# Varying an antibody Fv against an Exiguobacterium HEAT repeat

Our target is a HEAT repeat from Exiguobacterium: MDNSKDLIELVLDVTASDAERDDAAIDLGFVSNDPSIQTALLTIANDKHTDEMIRASCGESLAQIWMKNNEFDLNNLSRLRGIAHVEALECFERENSDE

We start from this antibody Fv: VH: QVQLVQSGAEVKKPGSSVKVSCKASGGSFSSIIISWVRQAPGQGLEYLGWIYINYGSTKYNEKFKGRVTITADKSTSTAYMELSSLRSEDTAVYYCARDGRRSRGYGVMLYWGQGTMVTVSS VL: DVVMTQSPLSLPVTLGQPASISCRSSQSLLGLAGYNYLYWFQQRPGQSPRRLIYKASNRDSGVPDRFSGSGSGTDFTLKISRVEAEDVGVYYCMQSLESPYTFGQGTKLEIK

The predicted pose of the binder on its target:
Amino acid sequence: MDNSKDLIELVLDVTASDAERDDAAIDLGFVSNDPSIQTALLTIANDKHTDEMIRASCGESLAQIWMKNNEFDLNNLSRLRGIAHVEALECFERENSDE
Amino acid sequence: QVQLVQSGAEVKKPGSSVKVSCKASGGSFSSIIISWVRQAPGQGLEYLGWIYINYGSTKYNEKFKGRVTITADKSTSTAYMELSSLRSEDTAVYYCARDGRRSRGYGVMLYWGQGTMVTVSS
Amino acid sequence: DVVMTQSPLSLPVTLGQPASISCRSSQSLLGLAGYNYLYWFQQRPGQSPRRLIYKASNRDSGVPDRFSGSGSGTDFTLKISRVEAEDVGVYYCMQSLESPYTFGQGTKLEIK
Repeated sequence: MDNSKDLIELVLDVTASDAERDDAAIDLGFVSNDPSIQTALLTIANDKHTDEMIRASCGESLAQIWMKNNEFDLNNLSRLRGIAHVEALECFERENSDE
Repeated sequence: QVQLVQSGAEVKKPGSSVKVSCKASGGSFSSIIISWVRQAPGQGLEYLGWIYINYGSTKYNEKFKGRVTITADKSTSTAYMELSSLRSEDTAVYYCARDGRRSRGYGVMLYWGQGTMVTVSS
Repeated sequence: DVVMTQSPLSLPVTLGQPASISCRSSQSLLGLAGYNYLYWFQQRPGQSPRRLIYKASNRDSGVPDRFSGSGSGTDFTLKISRVEAEDVGVYYCMQSLESPYTFGQGTKLEIK
């Protein structure tokens, strides 16, 4: 998968395997900033029909993106629920306690 | 570095239950996934299921539905596998395995525990 | 369940010679992004399994470069370019594309 458009399509594709969607969610946390990446990750992070591992990965990737862009704040964090919220907060705490 | 330490060997009678523990230490503590795999004497590997320790989410091999229960204690980073209604064919070494860090290039079952022998005999 | 079939099941090899182990899956393991969800494990006598190869062709840290994985879709191969004494053991392929994860039967590598 060579670009963010393809990764976005894969994470949104409910017919793809959970393994593929989880990898796409993880990879999106490491690509160039693109507002459509955050939109896709938020959509899946809060989708109760999506596997919890995929939602967790979306939360972590959003935290990575928000921290990289200096956008990690209470407003953005409040857009997450459940496991994605937990993982985003834990990602932030880990990165700010290690350095 | 990353270590998985399992509970000791067990000898059980048919019809009883066994609970094996797997304590994870070292490495990152977020997103800890523990899988359980067994190996009967002289046989291959058989997947039982997994648990996401920090949230308690599980997935089971349907072959064992109703007999296997996987649980965790987040405060001690310990996973447990309980197998009920034991039969002689459940005699095996039971392994726990942990995923590598969930980043590109890592994945399933990178680190393994030492194994726990469970013997089911009359 | 995805059925994983290995061949050969027993593989006697002369020290220093190459070895090749085949793994075939009952369905494609190639994901839409081009990854193959296929793994290779080594189990030395009396030890826990050790992961050698992830996603078909990527060696784990600390795995000697004489080990290589290849293949795509339904057909995969683990190669050892020059077999050494410490390579004795049973080798397993495993798929993680579909739940439950499933292993091949194992290939026992022995020195002749």

Every structure and binding outcome here is computed, and none has been measured.

## Heavy- and light-chain loops

Let's begin with heavy Y55N and light E98S, numbering each chain sequentially. Heavy Tyr55, in CDR-H2, rests against target Glu52 and Ile83, while light Glu98, in CDR-L3, has no lasting contact. The prediction places this pair below the reference, our best design so far, which for now is the starting Fv. No reliable pose emerges. Losing the broad tyrosine ring is a plausible cause, but we can't separate the two mutations.

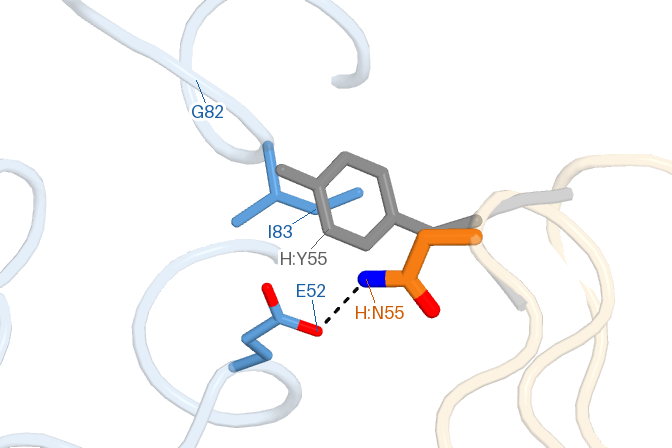
Heavy Y55N beside target Glu52, Gly82 and Ile83, with the old side chain gray, the new one orange and target residues blue. In every panel, a dashed line is a polar contact in that particular model; a bond that most other predictions lack is treated as absent in the text.

Now take heavy R101K and R104Y, in CDR-H3. Heavy Arg101 sits near another positive charge, target Arg94, and heavy Arg104 grazes target Ile26. Benchmarked against the reference, this variant ranks about equally for predicted binding. Lysine keeps the like-charge pairing and tyrosine finds no steady partner, so little seems to change. We adopt only variants that beat the reference.

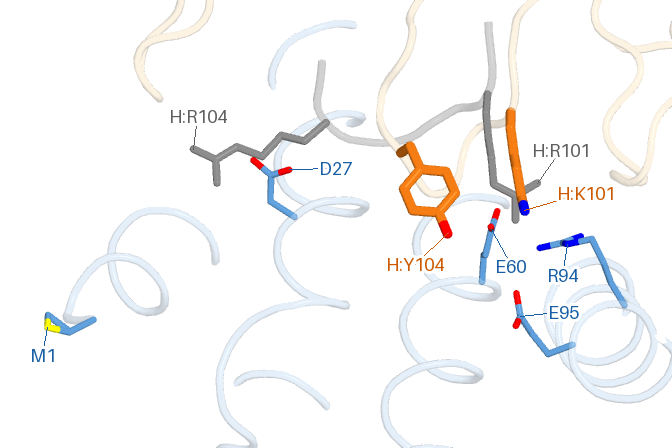
Heavy R101K and R104Y, with target Asp27, Glu60 and Arg94.

What about light Y37S with light L97Q? Light Tyr37, in CDR-L1, lies against target Ala19, Glu20 and Asp23, hydrogen bonding to that aspartate. Light Leu97 touches target Ser17 and Glu20. Think of this pair as a downgrade to predicted binding. The modelled complex is too uncertain to read, but serine is probably too short to do the tyrosine's job, and giving up the leucine may add to the cost.

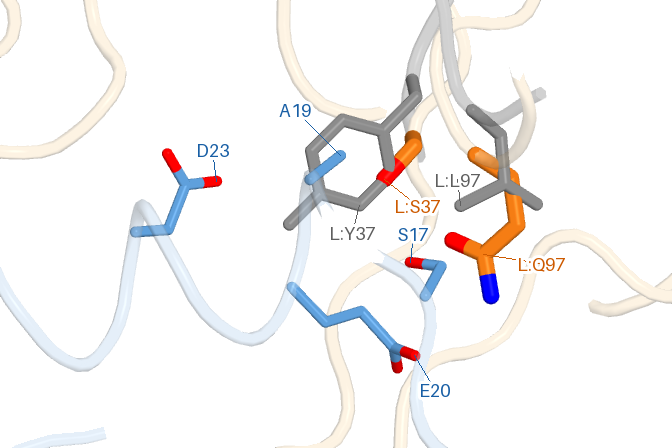
Light Y37S and L97Q near target Ser17, Ala19, Glu20 and Asp23.

## CDR-H2 and CDR-H1

Next is heavy Y52D, on its own. This CDR-H2 tyrosine leans on target Ile83 and hydrogen bonds to target Glu87. Against the target, the variant is predicted to perform worse than the reference. We get no trustworthy pose, though the chemistry suggests a reason: aspartate removes nonpolar surface and brings a negative charge toward a glutamate.

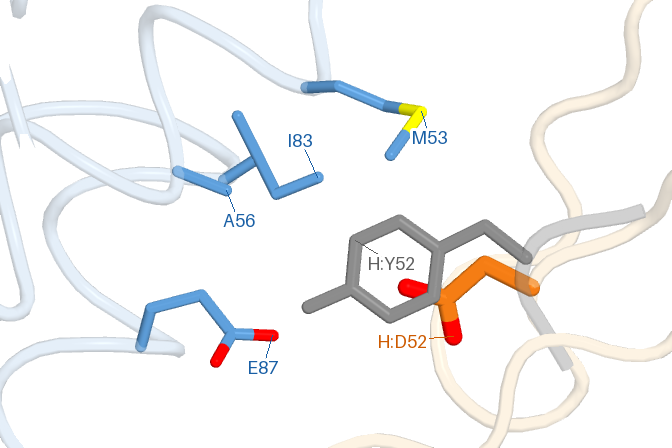
Heavy Y52D with target Met53, Ala56, Ile83 and Glu87.

In CDR-H1, heavy S28Q replaces a serine that just brushes target Arg94. The calculation puts it level with the reference. Glutamine makes the same glancing contact, so this position is probably too peripheral for extra length to matter.

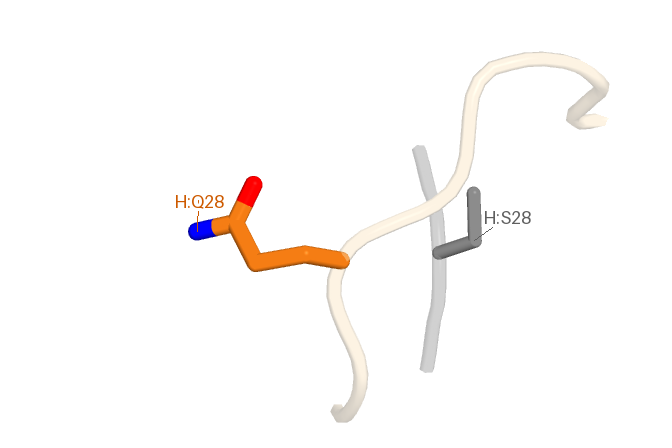
Heavy S28Q, with the old binder laid onto the new pose and no target residue close enough to draw.

Further along that loop, heavy S31R replaces a serine that hydrogen bonds to target Glu87. Set beside the reference, it ranks about equally for predicted binding. Yet arginine forms salt bridges with target Glu60 and Glu87 and a hydrogen bond to target Ser57. Meanwhile, heavy Arg102 loses its packing against target Met53. That loss, or the cost of stripping water from charged groups, may cancel the gain.

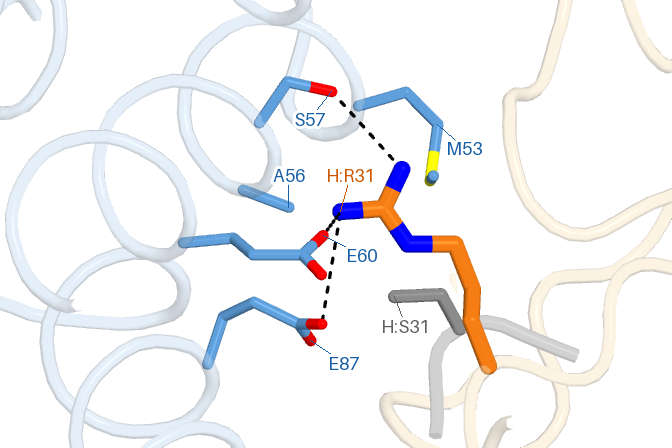
Heavy S31R with target Ser57, Glu60 and Glu87.

## CDR-L1 and CDR-H2

Over in CDR-L1, consider light A33L. The alanine touches target Met1, and their backbones share a hydrogen bond. Think of this mutation as an upgrade to predicted binding. Leucine trades those contacts for packing against target Leu7, Leu10, Asp23 and Ala24, so it likely fills a largely nonpolar patch that alanine cannot reach. We carry it forward in a new reference.

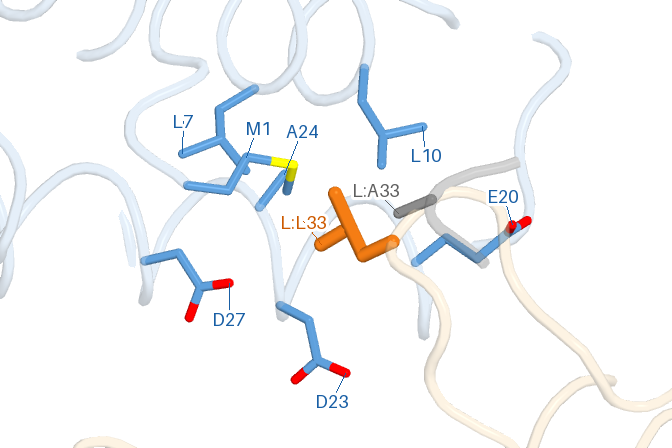
Light A33L among target Met1, Leu7, Leu10, Asp23 and Ala24.

Back in CDR-H2, we have heavy Y52S. The tyrosine now lies against target Ile83 and Glu87, still hydrogen bonding to the latter. In the model, this variant performs worse than the reference. Serine holds no steady contact, heavy Ser30 switches its hydrogen bond from target Arg94 to Glu87, and heavy Lys59 loses a salt bridge to target Asp51. Since neutral serine and charged aspartate both fall short, lost bulk looks like the shared problem.

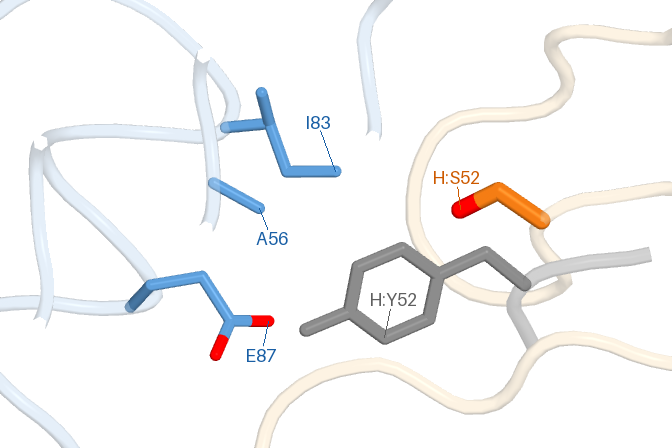
Heavy Y52S with target Ala56, Ile83 and Glu87.

## CDR-L3 and the heavy-chain loops

Here we pair heavy R101G with light S96D. In the current reference, heavy Arg101 has no stable partner, and light Ser96 only skims target Ala19. The prediction leaves this pair level with the reference. Glycine is likewise unengaged and aspartate skims the same alanine, which suggests that neither side chain contributes much.

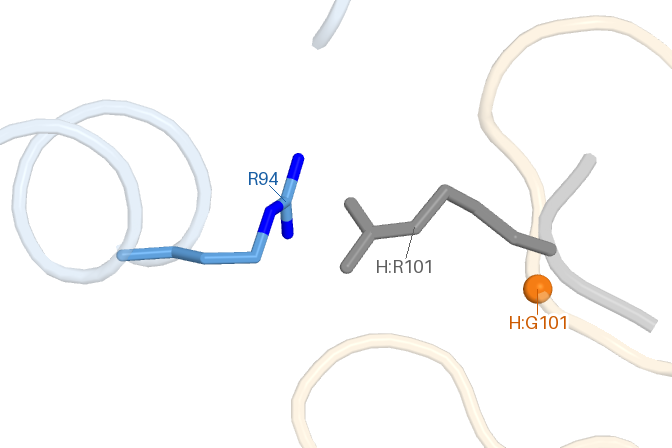
Heavy R101G with target Arg94.

Then come heavy S57N and light E98Q. Heavy Ser57, in CDR-H2, touches and hydrogen bonds to target Glu52, while light Glu98 grazes target Ser17. Compared with the reference, the variant ranks lower for predicted binding. Asparagine keeps the serine's interactions, glutamine has no lasting contact, and heavy Tyr52 shifts some packing from target Glu87 to Met53. These small changes don't clearly explain the drop.

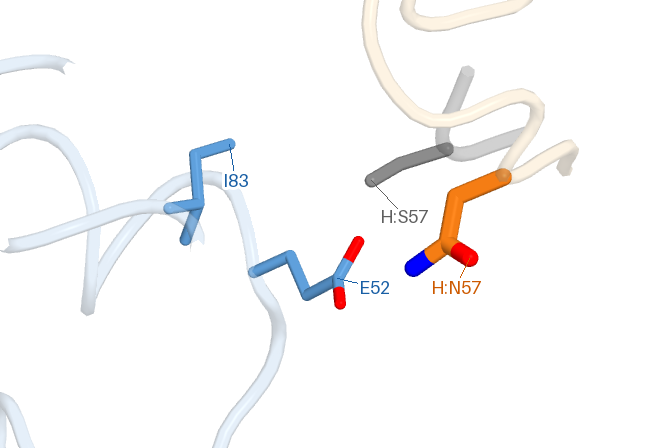
Heavy S57N beside target Glu52 and Ile83.

## CDR-L1, CDR-H2 and CDR-H3

Now look at light L32R and Y35N, both in CDR-L1. Light Leu32 nestles against target Leu10 and Glu20, and its backbone hydrogen bonds to that glutamate. Light Tyr35 lies on target Asp23 and hydrogen bonds to target Asp27. Think of this pair as a large upgrade to predicted binding. Arginine keeps the backbone bond and adds salt bridges to target Asp13 and Glu20, while asparagine hydrogen bonds to target Asp23. A positive charge and a compact hydrogen-bond donor plausibly suit this acidic surface, though we can't divide the credit. Both join the reference.

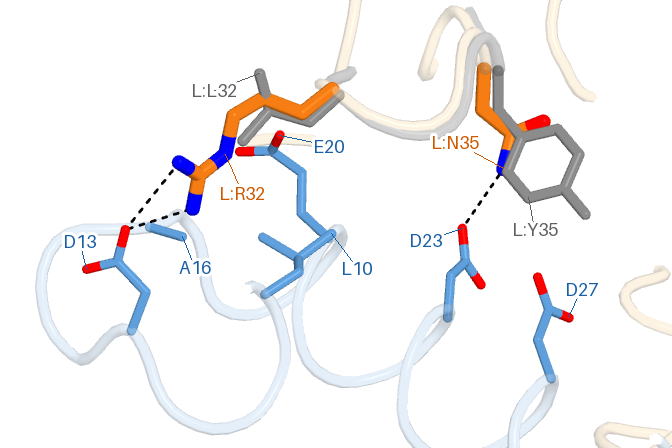
Light L32R and Y35N with target Leu10, Asp13, Glu20, Asp23 and Asp27.

Our next variant combines heavy Y52M with heavy Y106E. Heavy Tyr52 still meets target Ile83 and hydrogen bonds to target Glu87, while heavy Tyr106, in CDR-H3, has no steady contact. Against the target, this variant is predicted to perform better than the reference. Methionine settles against target Met53, Ala56 and Ile83, and the new glutamate stays unengaged. Unlike aspartate or serine, methionine offers flexible nonpolar bulk, which may outweigh the lost hydrogen bond. Neither mutation is tested alone, and we carry both forward.

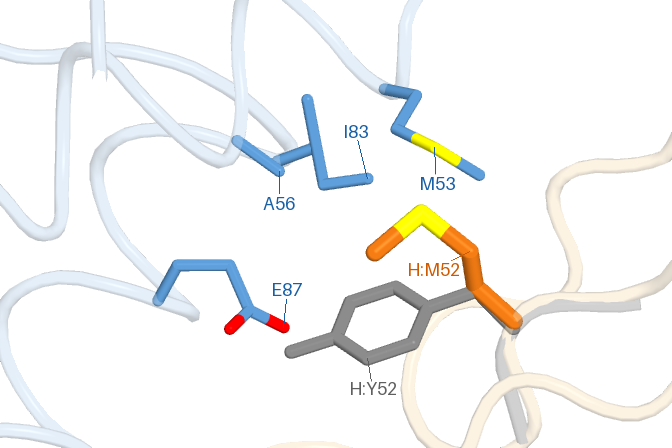
Heavy Y52M with target Met53, Ala56, Ile83 and Glu87.

Heavy G100I puts a branched side chain on a CDR-H3 glycine that has no regular target contact. The calculation places it level with the reference. Isoleucine finds no partner either, but its neighbours trade roles. Heavy Arg102 lets go of target Asp22, Met53 and Ser57, while heavy Arg101 picks up target Ser57 and Glu60. One arginine may be compensating for the other.

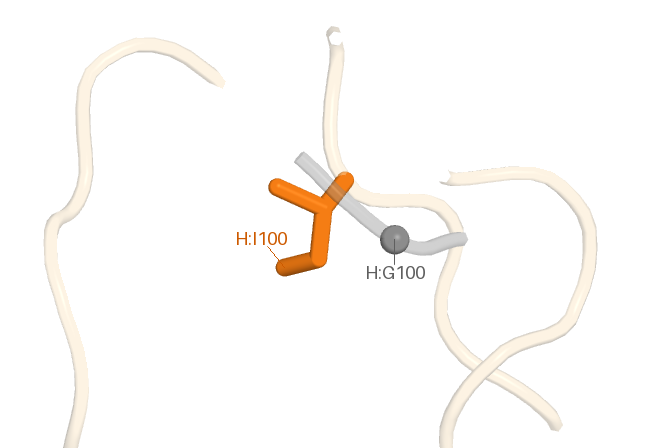
Heavy G100I, with no target residue near enough to draw.

Take heavy S103G together with light R32L. Heavy Ser103, in CDR-H3, rests on target Phe30. Light Arg32 touches target Leu10, forms a salt bridge with target Asp13 and bonds through its backbone to target Glu20. Benchmarked against the reference, this variant ranks lower for predicted binding. Leucine holds on to target Glu20 but cannot make a salt bridge, and glycine only brushes target Asp23, Ile26 and Asp27. Light Leu33 also slips off target Leu7 and Ala24. The missing charge is a likely contributor, though glycine may loosen CDR-H3 as well.

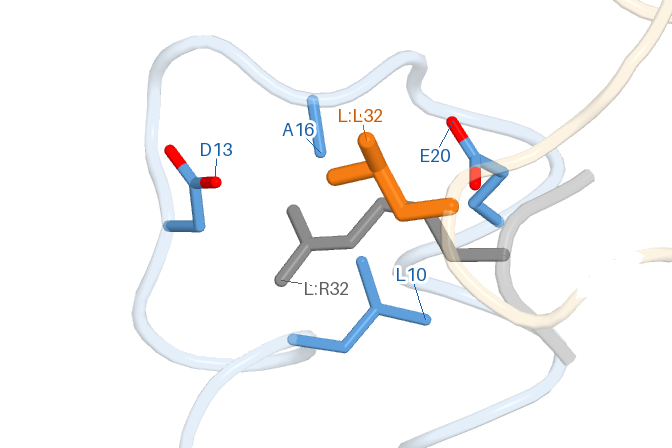
Light R32L near target Leu10, Asp13, Ala16 and Glu20.

Suppose the arginine moves one place along, with light G31R and R32Y. Light Gly31 just grazes target Glu20, and light Arg32 engages target Leu10, Asp13 and Glu20 as before. Think of this pair as a large downgrade to predicted binding. The new arginine lies against target Glu20 without a salt bridge, and tyrosine keeps only the backbone bond. Light Leu33 loses target Ala24, and light Asn35 loses its bond to target Asp23. The loop's net charge is unchanged, so the placement of that charge, or the glycine's flexibility, probably matters.

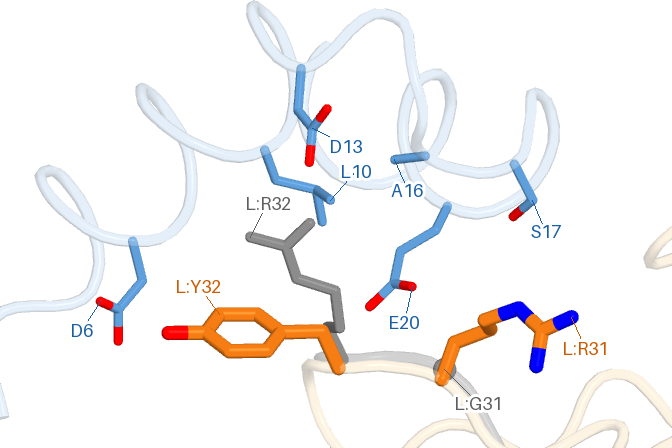
Light G31R and R32Y with target Leu10, Asp13, Ser17 and Glu20.

Now consider heavy R102Q with light Y37N. Heavy Arg102 forms a salt bridge with target Asp22 and hydrogen bonds to target Ser57 and the backbone of target Met53. Light Tyr37 still covers target Ala19, Glu20 and Asp23, bonding to the aspartate. In the model, this variant performs far worse than the reference. Glutamine scarcely reaches target Ile26, asparagine only skims target Asp23, and light Leu33 and Asn35 again lose contacts. Both replacements seem too short for these sites, though we can't say which costs more.

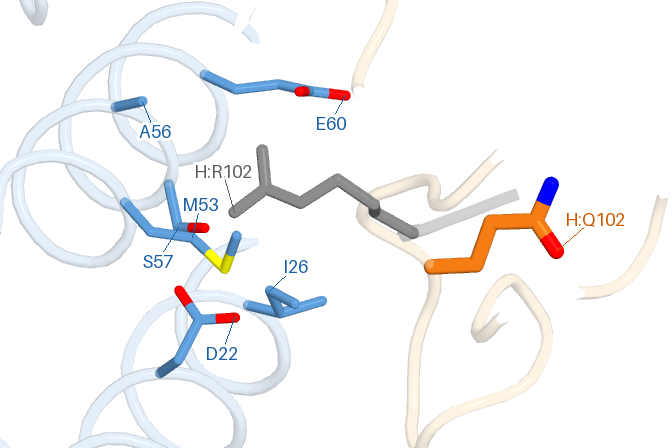
Heavy R102Q with target Asp22, Ile26, Met53 and Ser57.

## The interface as a whole

The best design overall carries light L32R, A33L and Y35N with heavy Y52M and Y106E. It ranks far above the start for predicted binding, and its interface is modelled with confidence.

Here is its sequence: VH: QVQLVQSGAEVKKPGSSVKVSCKASGGSFSSIIISWVRQAPGQGLEYLGWIMINYGSTKYNEKFKGRVTITADKSTSTAYMELSSLRSEDTAVYYCARDGRRSRGEGVMLYWGQGTMVTVSS VL: DVVMTQSPLSLPVTLGQPASISCRSSQSLLGRLGNNYLYWFQQRPGQSPRRLIYKASNRDSGVPDRFSGSGSGTDFTLKISRVEAEDVGVYYCMQSLESPYTFGQGTKLEIK

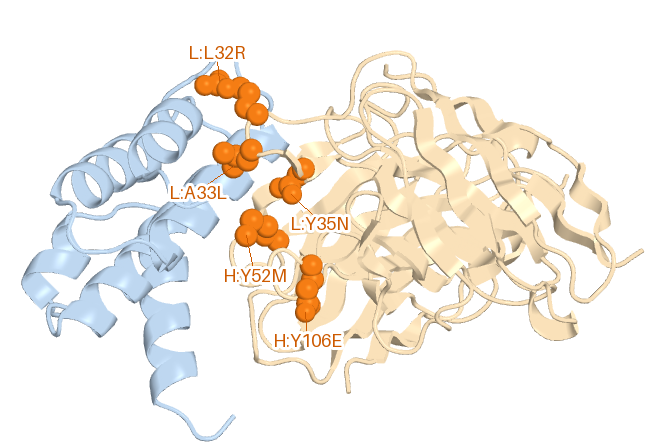
The whole final complex, with the target pale blue, the binder pale orange and the side chains that differ from the start as orange spheres.

So what does this target want? In CDR-L1, the predictions favor nonpolar bulk flanked by partners for acidic residues. That means leucine at light 33 against target Leu7, Leu10 and Ala24, arginine at light 32 reaching target Asp13, and asparagine at light 35 and tyrosine at light 37 bonding to target Asp23. Of these, only the leucine is tested in isolation.

On the heavy chain, they favor a sizeable hydrophobic residue at 52, such as methionine, facing target Met53, Ala56 and Ile83. Paired mutations also support keeping heavy Tyr55 over target Ile83 and heavy Arg102 within reach of target Asp22 and Ser57. Heavy 28, 31, 100, 101 and 104 and light 96 tolerate the changes tried, with no predicted gain.

What the predictions discourage is a short polar side chain at heavy 52, trimming the tyrosines at heavy 55 and light 37, and removing or displacing the arginines that meet the target's aspartates.